Target, a GTP-binding protein from Calditrichota: MMNNSIIQKKICLLGMFGVGKTSLVRRFVYDRFEDGYLSTIGVKVSQKLLPPIQTGEGKFGQFNFLLWDIEGFEENSPQLSNYLVGAAGALVVADLLRPETIASLPAIINRFRKAAPAGQVALAGNKIDLAKTSPETVGELERFAAESHLPFLLTSAKTGENVEKSFQVLARQIAQSGGR

Starting design, a 94-residue minibinder: SEEERRIRAKKRQLRRMIKEIEARIKELEAELDELDEEGDNSEEGRARRRQRRQQAKFVKMQLVHVKKAIKKSGTMEQLKFLKVLLQLFQNLLA

Modelled complex:
């Protein structure tokens, strides 16, 4: 292991209200803490050190994901755009029980890409533990992901299904992009 | 005490990092001004410069909050988190 540098990467969780963004963060992250910066800006940030990931042939790096929890901001708030600046990636979440949350994904992704043009996007269809009898909504998300050329996973914050894998997929995208 | 000395030393480290980031912001702004006069005038070139200016402005504003947080911080854990944030800002402006 030649390079042990830890690289800090800002990751946003996005999606309509109630899709389970905060629950996904809590399932992924073991520890939370408070400090004066977080109190000053009114945003919760969690962090998770990921396992080393290949960044090139024979080269490994390690990301520390800073997960910005913006659940408390209105989806159309001008302040939301400020919080997206500098993000290396976003996990964009839909609720598999509510088709309108899938219909909202294009607008959410477009807003993210305007603020962070080099940012990577991965999709999560959350609440698969409750949505196993709703194949139409899963199919809708799958079609959107294919049309958009975006990876997607079906997740459950309740059971843990694919939660870690969703962030690992995003991490691989970021490592492969190299940034602009 | 020994812990108080370590905290003061960490605060000095973070303040040095802030000075480095502020210097990078000035350097980046000067580079962007030069490119406005002599650089790529395509829409792509102008959009990249706008994005870089937005990033610099964001970091500049965040440094105000980090400076206040350093002054109020009393634990090593709080200061280590602020270091992580400053590293994020350094990477963004690289």
């Amino acid at each position: 292991m030649m390079n042990n540098s830890i690289i800090q990467k800002k990751i946003c969780l996005l999606g309509m209200f109630g899709v389970g963004k905060t629950s996904l963060v809590r399932r992924f992250v073991y520890d939370r803490f408070e400090d004066g910066y977080l109190s000053t800006i009114g945003v919760k940030v969690s962090q998770k050190l990921l396992p080393p990931i290949q960044t090139g042939e024979g080269k490994f790096g390690q990301f520390n994901f800073l997960l910005w929890d913006i659940e408390g901001f209105e989806e159309n708030s001008p302040q939301l755009s400020n919080y997206l600046v500098g993000a290396a990636g976003a996990l964009v979440v839909a609720d598999l029980l509510r088709p309108e949350t899938i219909a909202s994904l294009p607008a959410i992704i477009n807003r993210f890409r305007k603020a962070a043009p080099a940012g990577q996007v991965a999709l999560a269809g959350n609440k698969i533990d409750l949505a196993k009898t709703s194949p139409e909504t899963v199919g809708e998300l799958e079609r959107f992901a294919a049309e958009s050329h975006l990876p997607f996973l079906l997740t459950s914050a309740k059971t843990g299904e694919n939660v870690e894998k969703s962030f690992q997929v995003l991490a691989r995208q970021i490592a492969q992009s190299g940034g602009r | 005490s020994e812990e108080e000395r370590r905290i003061r030393a960490k605060k000095r480290q973070l303040r040095r990092m802030i000075k480095e980031i502020e210097a990078r912001i000035k350097e980046l702004e000067a580079e962007l001004d030069e490119l406005d006069e002599e650089g790529d005038n395509s829409e792509e070139g102008r959009a990249r410069r706008r994005q870089r200016r937005q990033q610099a402005k964001f970091v500049k504003m965040q440094l105000v909050h980090v400076k206040k947080a350093i002054k109020k911080s009393g634990t090593m854990e709080q200061l280590k988190f602020l270091k992580v944030l400053l590293q994020l800002f350094q990477n963004l402006l690289a």

The site spanned a set of target strands and their flanking loops. In the starting complex, binder helix 3 lay against strand residues Gln8, Lys9, Lys10, Val45 and Leu66 and reached loop residues including Phe33 and Gly86. Binder helix 2 met the target loops around Tyr37, Val85 and Pro117. Structures and outcomes were computed rather than measured, with each effect on binding inferred from the modelled interface. Each variant was compared with the best design up to that point, called the parent.

## Step 1: Position 58

Phe58→Tyr, in binder helix 2, was predicted to be severely damaging. The phenylalanine had rested against target Val85, whereas the variant could not be placed reliably on the target. Tyrosine adds only a hydroxyl, which may have been costly to bury beside a nonpolar side chain.

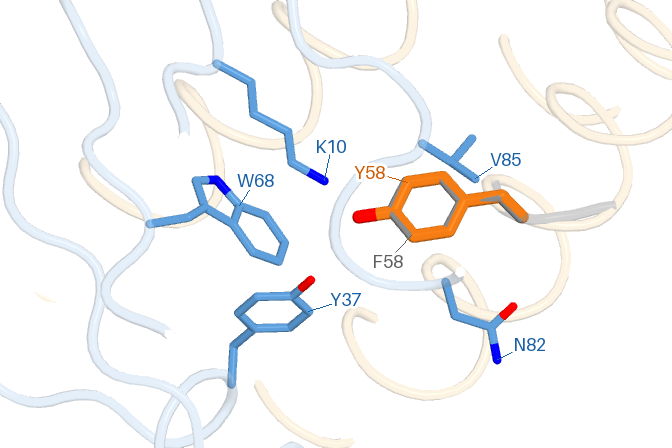
Phe58→Tyr overlaid on the parent's pose, with the old side chain in gray, the new one in orange, and target Lys10, Tyr37, Trp68, Asn82 and Val85 in blue. Each close-up shows one of several predicted models, with close polar atoms joined by dashes; the text goes by what most predictions agree on, which may be fewer bonds.

## Step 2: Position 87

In helix 3, Gln87→Glu was computed to be unfavorable. The parent's glutamine formed a hydrogen bond with target Gln8, and the variant gave no dependable complex. Glutamate has a similar shape but is charged and lacks the amide's donor group, and either difference could have disturbed the pairing.

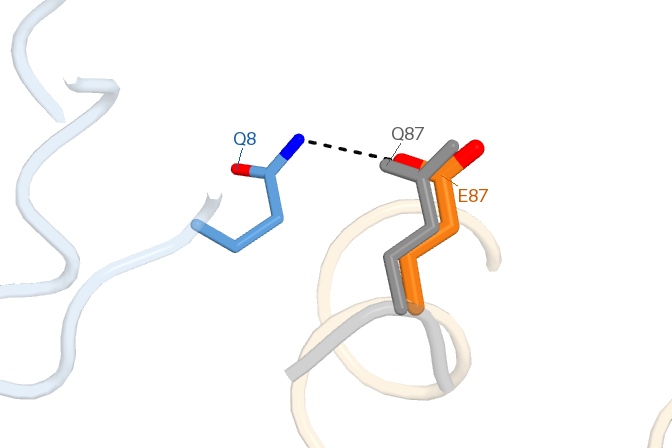
Binder Gln87→Glu beside target Gln8.

## Step 3: Position 84

Val84→Ser was expected to enhance affinity greatly, and the variant became the parent. Valine had sat against target Gln8 and Leu66, while serine only grazed those residues, Gln47 and Asn64. The binder shifted, so that its Phe81 gained contact with target Gln47 and Leu66, and its Leu85 also reached Leu66. In exchange, target Tyr37 lost its hydrogen bond from binder Gln62 and its packing with binder His65 and Val66. The smaller side chain probably let its hydrophobic neighbors settle onto the strands.

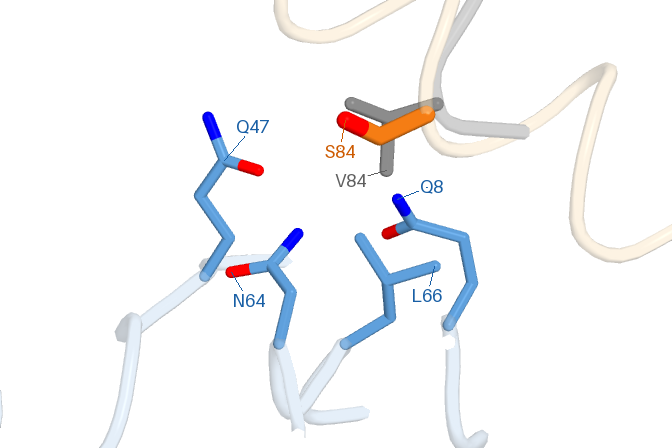
Val84→Ser with target Gln8, Gln47, Asn64 and Leu66.

## Step 4: Position 81

On the new Ser84 parent, Phe81→Tyr was computed to be strongly unfavorable. The phenyl ring had been seated among target Tyr37, Val45, Gln47 and Leu66, and no reliable binding mode emerged with tyrosine. This largely nonpolar patch may have offered neither room nor a partner for the hydroxyl.

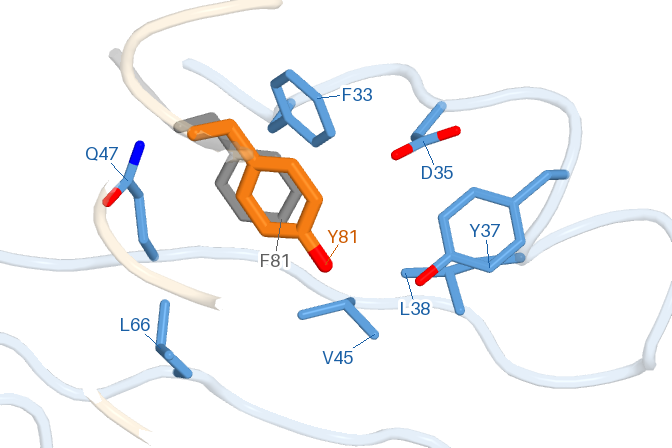
Phe81→Tyr among target residues including Phe33, Tyr37, Val45, Gln47 and Leu66.

## Step 5: Position 81

Phe81→Gln was expected to reduce affinity sharply. The binder's placement became uncertain, plausibly because a flexible polar amide could not replace the broad hydrophobic face that had covered target Val45 and Leu66.

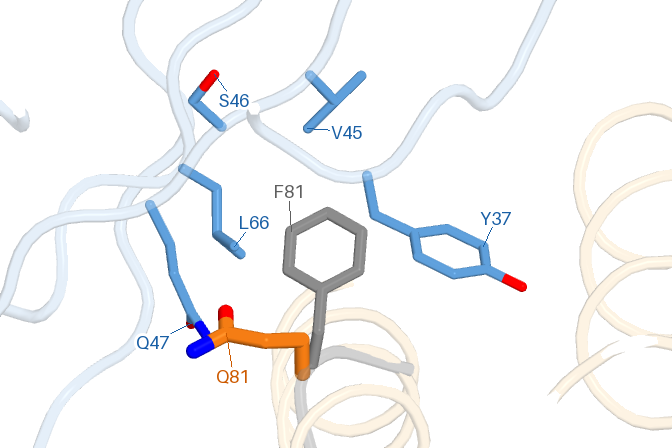
Phe81→Gln superimposed on the parent's pose, with target Tyr37, Val45, Ser46, Gln47 and Leu66.

## Step 6: Position 84

The mutation Ser84→Tyr was predicted to be highly damaging. In place of serine's glancing contacts, tyrosine lay against target Gln8, Lys9, Lys10 and Leu66 and hydrogen-bonded to the Lys10 backbone. However, the binder adopted a different pose. The bulky ring apparently made its own contacts at the expense of a better overall fit.

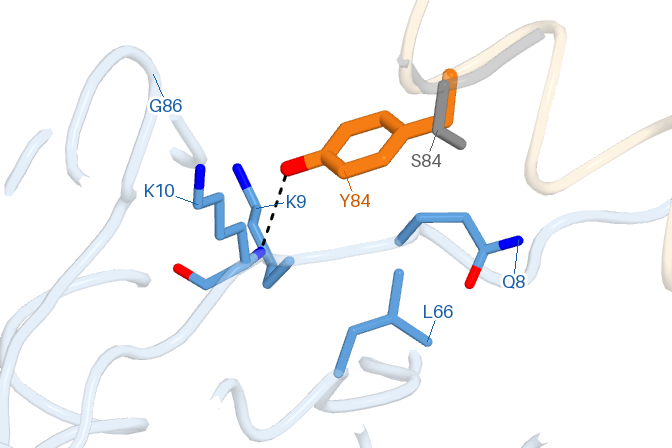
Ser84→Tyr, with the parent overlaid on the variant's pose, near target Gln8, Lys9, Lys10, Leu66 and Gly86.

## Step 7: Position 88

Leu88→Gln was computed to be very unfavorable. Leucine had bridged target Gln8, Lys9, Lys10, Leu66 and Trp68, and the variant had no well-defined position on the target. A polar group was probably ill suited to a surface built from leucine, tryptophan and the aliphatic parts of longer side chains.

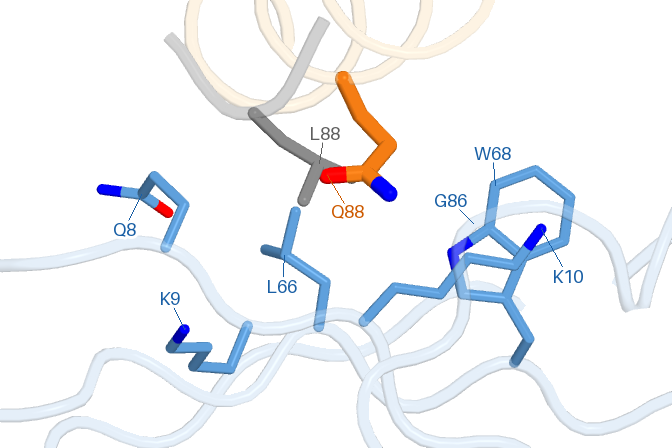
Leu88→Gln with target Gln8, Lys9, Lys10, Leu66, Trp68 and Gly86.

## Step 8: Positions 78, 81 and 84

Together, Gln78→Val + Phe81→Gly + Ser84→Val were expected to reduce affinity greatly. No trustworthy complex was obtained. Binder Gln78 had made no stable target contact, so removal of the Phe81 ring and the return of valine at 84 were the likelier causes, although the effects were not separated.

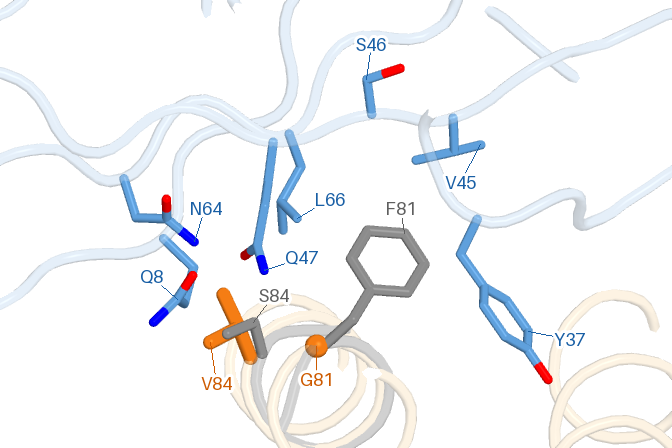
Phe81→Gly + Ser84→Val overlaid on the parent's pose, with target residues including Gln8, Tyr37, Val45 and Leu66.

## Step 9: Position 84

Ser84→Ile was predicted to be severely damaging. Isoleucine pressed against target Gln8 and Leu66, as valine had, and the binder shifted. Its Phe58 gained contact with target Asn82 and its Phe81 with target Phe33, but Phe81 and Leu85 both left target Leu66, and binder Gln87 lost its hydrogen bond to Gln8. Valine, tyrosine and isoleucine thus all fared much worse than serine, suggesting that bulk here kept helix 3 from seating well.

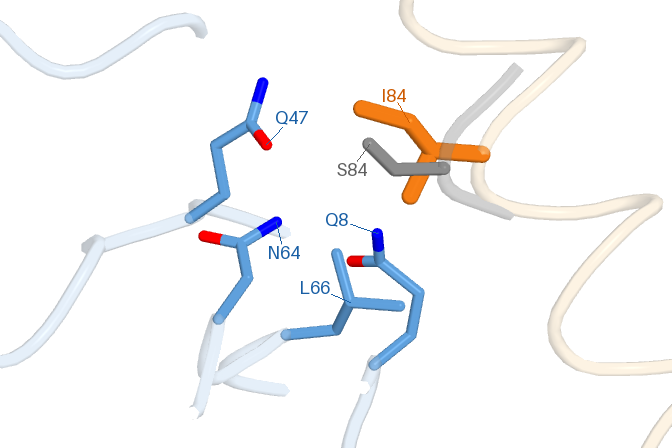
Ser84→Ile beside target Gln8, Gln47, Asn64 and Leu66.

## Step 10: Position 88

Leu88→Ile was computed to be strongly unfavorable. The parent's packing across target Gln8 to Lys10, Leu66 and Trp68 gave way to an unresolved binding mode. Because isoleucine is equally large and also hydrophobic but branches nearer the backbone, shape appeared to matter here.

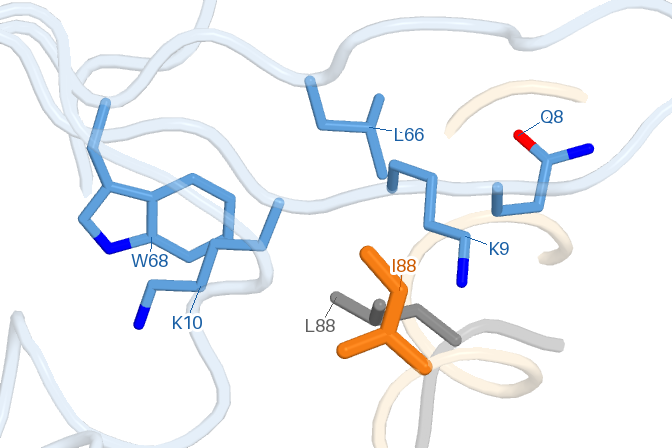
Leu88→Ile with target Gln8, Lys9, Lys10, Leu66 and Trp68.

## Step 11: Position 73

In a binder loop, Ser73→Ala was expected to reduce affinity. Neither residue held a steady contact with the target, so the contacts did not explain the result.

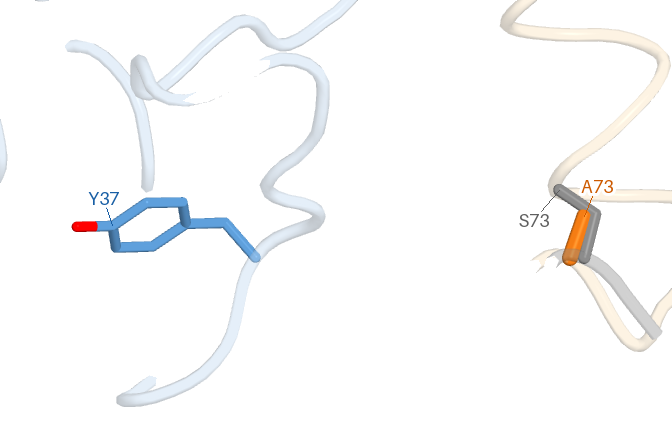
Binder Ser73→Ala shown with target Tyr37.

## Step 12: Positions 81, 84 and 85

The combination Phe81→Met + Ser84→Tyr + Leu85→Trp was predicted to be highly damaging. In the parent, Phe81 and Leu85 shared target Leu66, and Leu85 also met target Trp68. The variant could not be positioned with confidence. Tyr84 had been very unfavorable alone and may have sufficed, leaving the effects of the other mutations unknown.

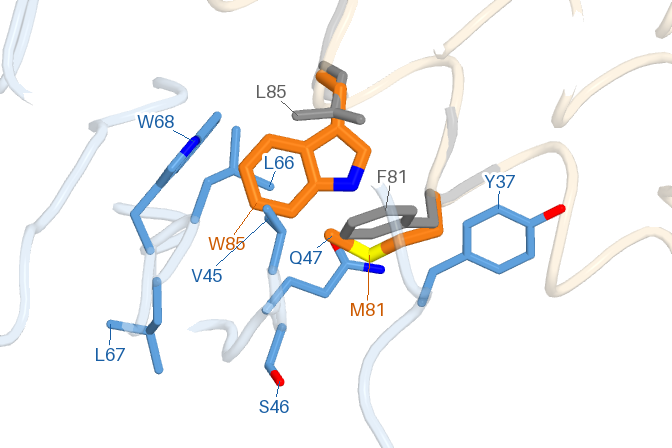
Phe81→Met + Leu85→Trp superimposed on the parent's pose, with target residues including Tyr37, Val45, Leu66 and Trp68.

## Step 13: Positions 54, 65 and 82

Gln54→Trp + His65→Leu + Leu82→Ile was computed to be very unfavorable. Where Gln54 had only brushed target Val85, tryptophan contacted Ser81, Val85 and Ala115 and hydrogen-bonded to Asn82, all on the target. Binder residue 65 traded target Thr40 for Tyr37, and Ile82 gained a faint contact with target Asp35. As the binder shifted, its Phe58 reached target Asn82 and its Phe81 reached target Leu38, but its Leu85 left target Leu66. The added contacts may not have compensated for poorer seating on the strands, and no single mutation could be blamed.

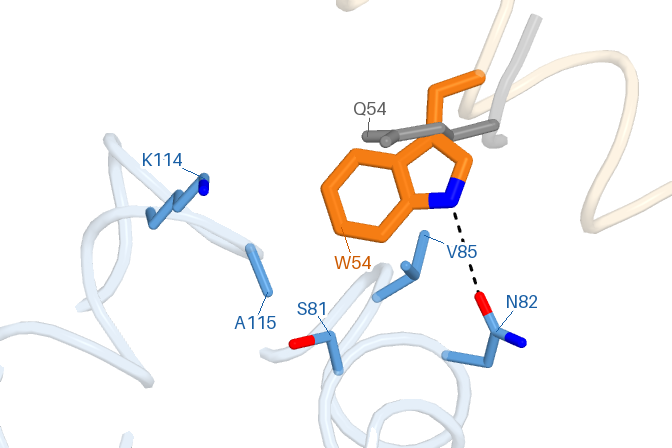
Gln54→Trp with target Ser81, Asn82, Val85, Lys114 and Ala115.

## Step 14: Positions 55, 77 and 92

Gln55→Glu + Glu77→Lys + Leu92→Ile was predicted to be advantageous, and all three mutations joined Ser84 in the parent. Binder Glu77 had been close to the similarly charged target Glu34, whereas lysine formed a salt bridge with target Asp31 and lay against Phe33. Binder residues 55 and 92 kept their respective contacts with target Val85 and Gly86, and binder Gln54 settled onto Val85. Replacing repulsion with attraction was a plausible source of the gain, but Lys77 was not tested alone.

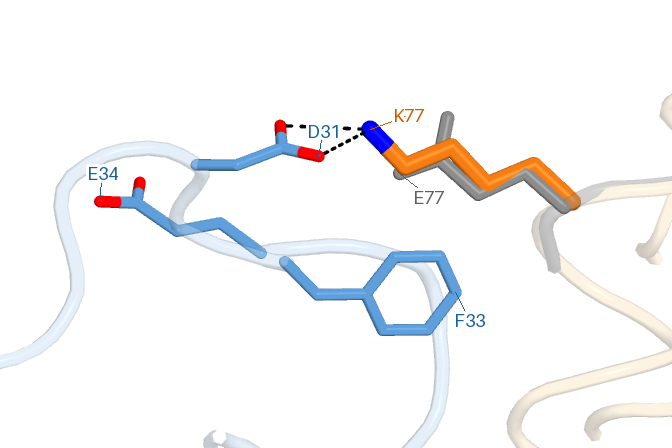
Glu77→Lys near target Asp31, Phe33 and Glu34.

## Step 15: Position 62

Gln62→Met was predicted to be tolerated but essentially neutral, and the parent was retained. Glutamine had skimmed target Tyr37 and Tyr83, while methionine nestled against target Leu38 and Trp68. Binder Met61 gained contact with target Tyr83, but binder Phe58 lost target Lys10, so the changes may have cancelled out.

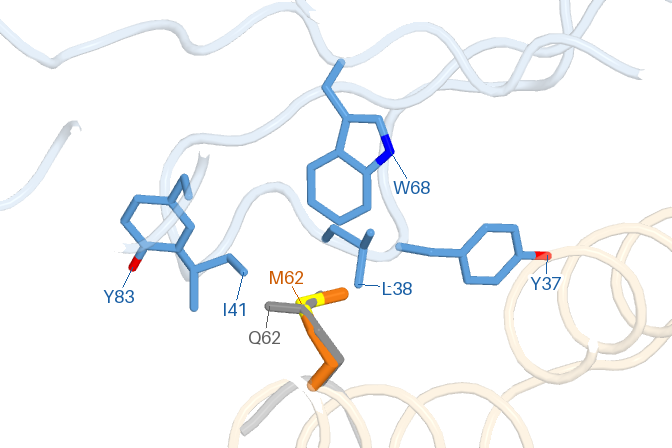
Gln62→Met among target Tyr37, Leu38, Ile41, Trp68 and Tyr83.

## Step 16: Positions 78, 81 and 91

Gln78→Arg + Phe81→Lys + Asn91→His was expected to reduce affinity sharply. The variant yielded no reliable complex. In the parent, Gln78 had only light contact with target Phe33, as did Asn91 with target Ile7 and Gln8. A charge at 81, where the ring had covered target Phe33, Val45, Gln47 and Leu66, was therefore the most plausible liability, though it was not isolated.

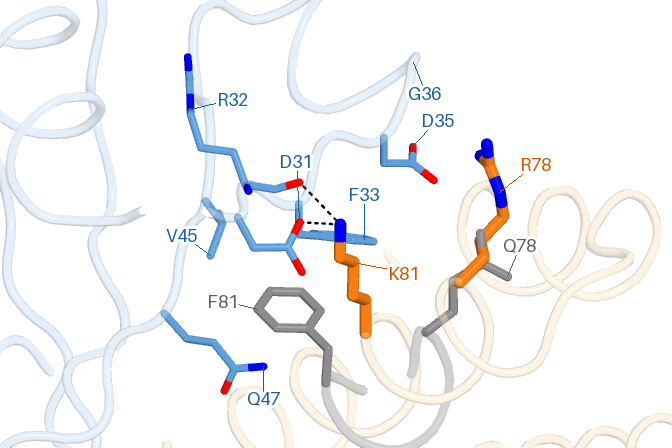
Gln78→Arg + Phe81→Lys with target residues including Asp31, Phe33, Asp35, Val45 and Gln47.

## Step 17: Positions 81, 85 and 88

Phe81→Glu + Leu85→Tyr + Leu88→Lys was computed to be strongly unfavorable. All the replaced side chains had converged on target Leu66, and the variant had no settled placement. Introducing charges and a larger, more polar ring probably disrupted this hydrophobic cluster, although individual contributions could not be assigned.

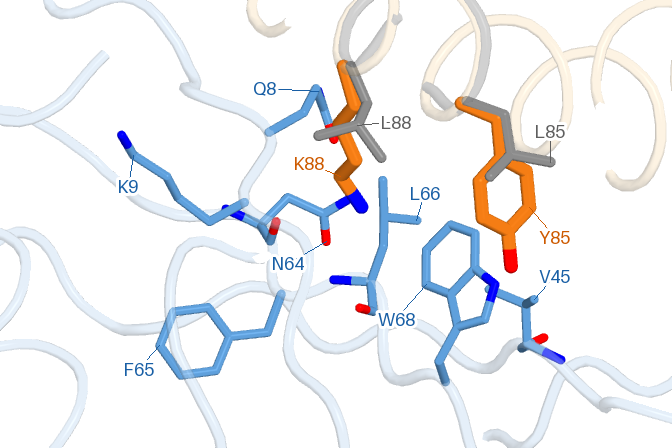
Leu85→Tyr + Leu88→Lys overlaid on the parent's pose, with target residues including Gln8, Lys9, Leu66 and Trp68.

## Final design and target preferences

The best design was the step 14 variant, carrying Gln55→Glu + Glu77→Lys + Val84→Ser + Leu92→Ile. It was computed to be far more favorable than the start, and its interface was predicted with confidence.

Final sequence: SEEERRIRAKKRQLRRMIKEIEARIKELEAELDELDEEGDNSEEGRARRRQRRQEAKFVKMQLVHVKKAIKKSGTMKQLKFLKSLLQLFQNILA

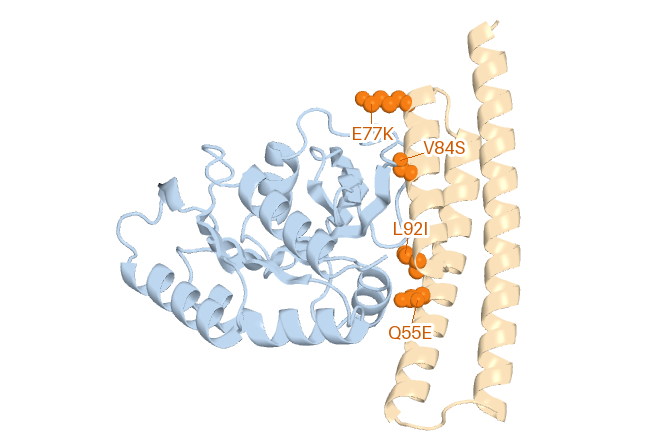
The final complex, with the target in pale blue, the binder in pale orange and the side chains that differ from the start as orange spheres.

The predictions favored a hydrophobic face on binder helix 3, with Phe81, Leu85 and Leu88 gathered around target Leu66 and a small residue, serine, at 84 between them. Neutral Gln87 was preferred as the hydrogen-bonding partner of target Gln8. On helix 2, Phe58 covered target Lys10, Trp68 and Val85, while binder His65, Val66 and Ala69 lined target Tyr37. Lysine at 77, near target Asp31, was favored in combination with Glu55 and Ile92, and position 62 accepted glutamine or methionine.

The predictions disfavored a hydroxyl on the ring at 58 or 81, polar replacements at 81 or 88, branching near the backbone at 88, a negative charge at 87, alanine at 73 and larger side chains at 84. Extra contacts from one bulky residue appeared to count for less than keeping helix 3 seated on the target strands.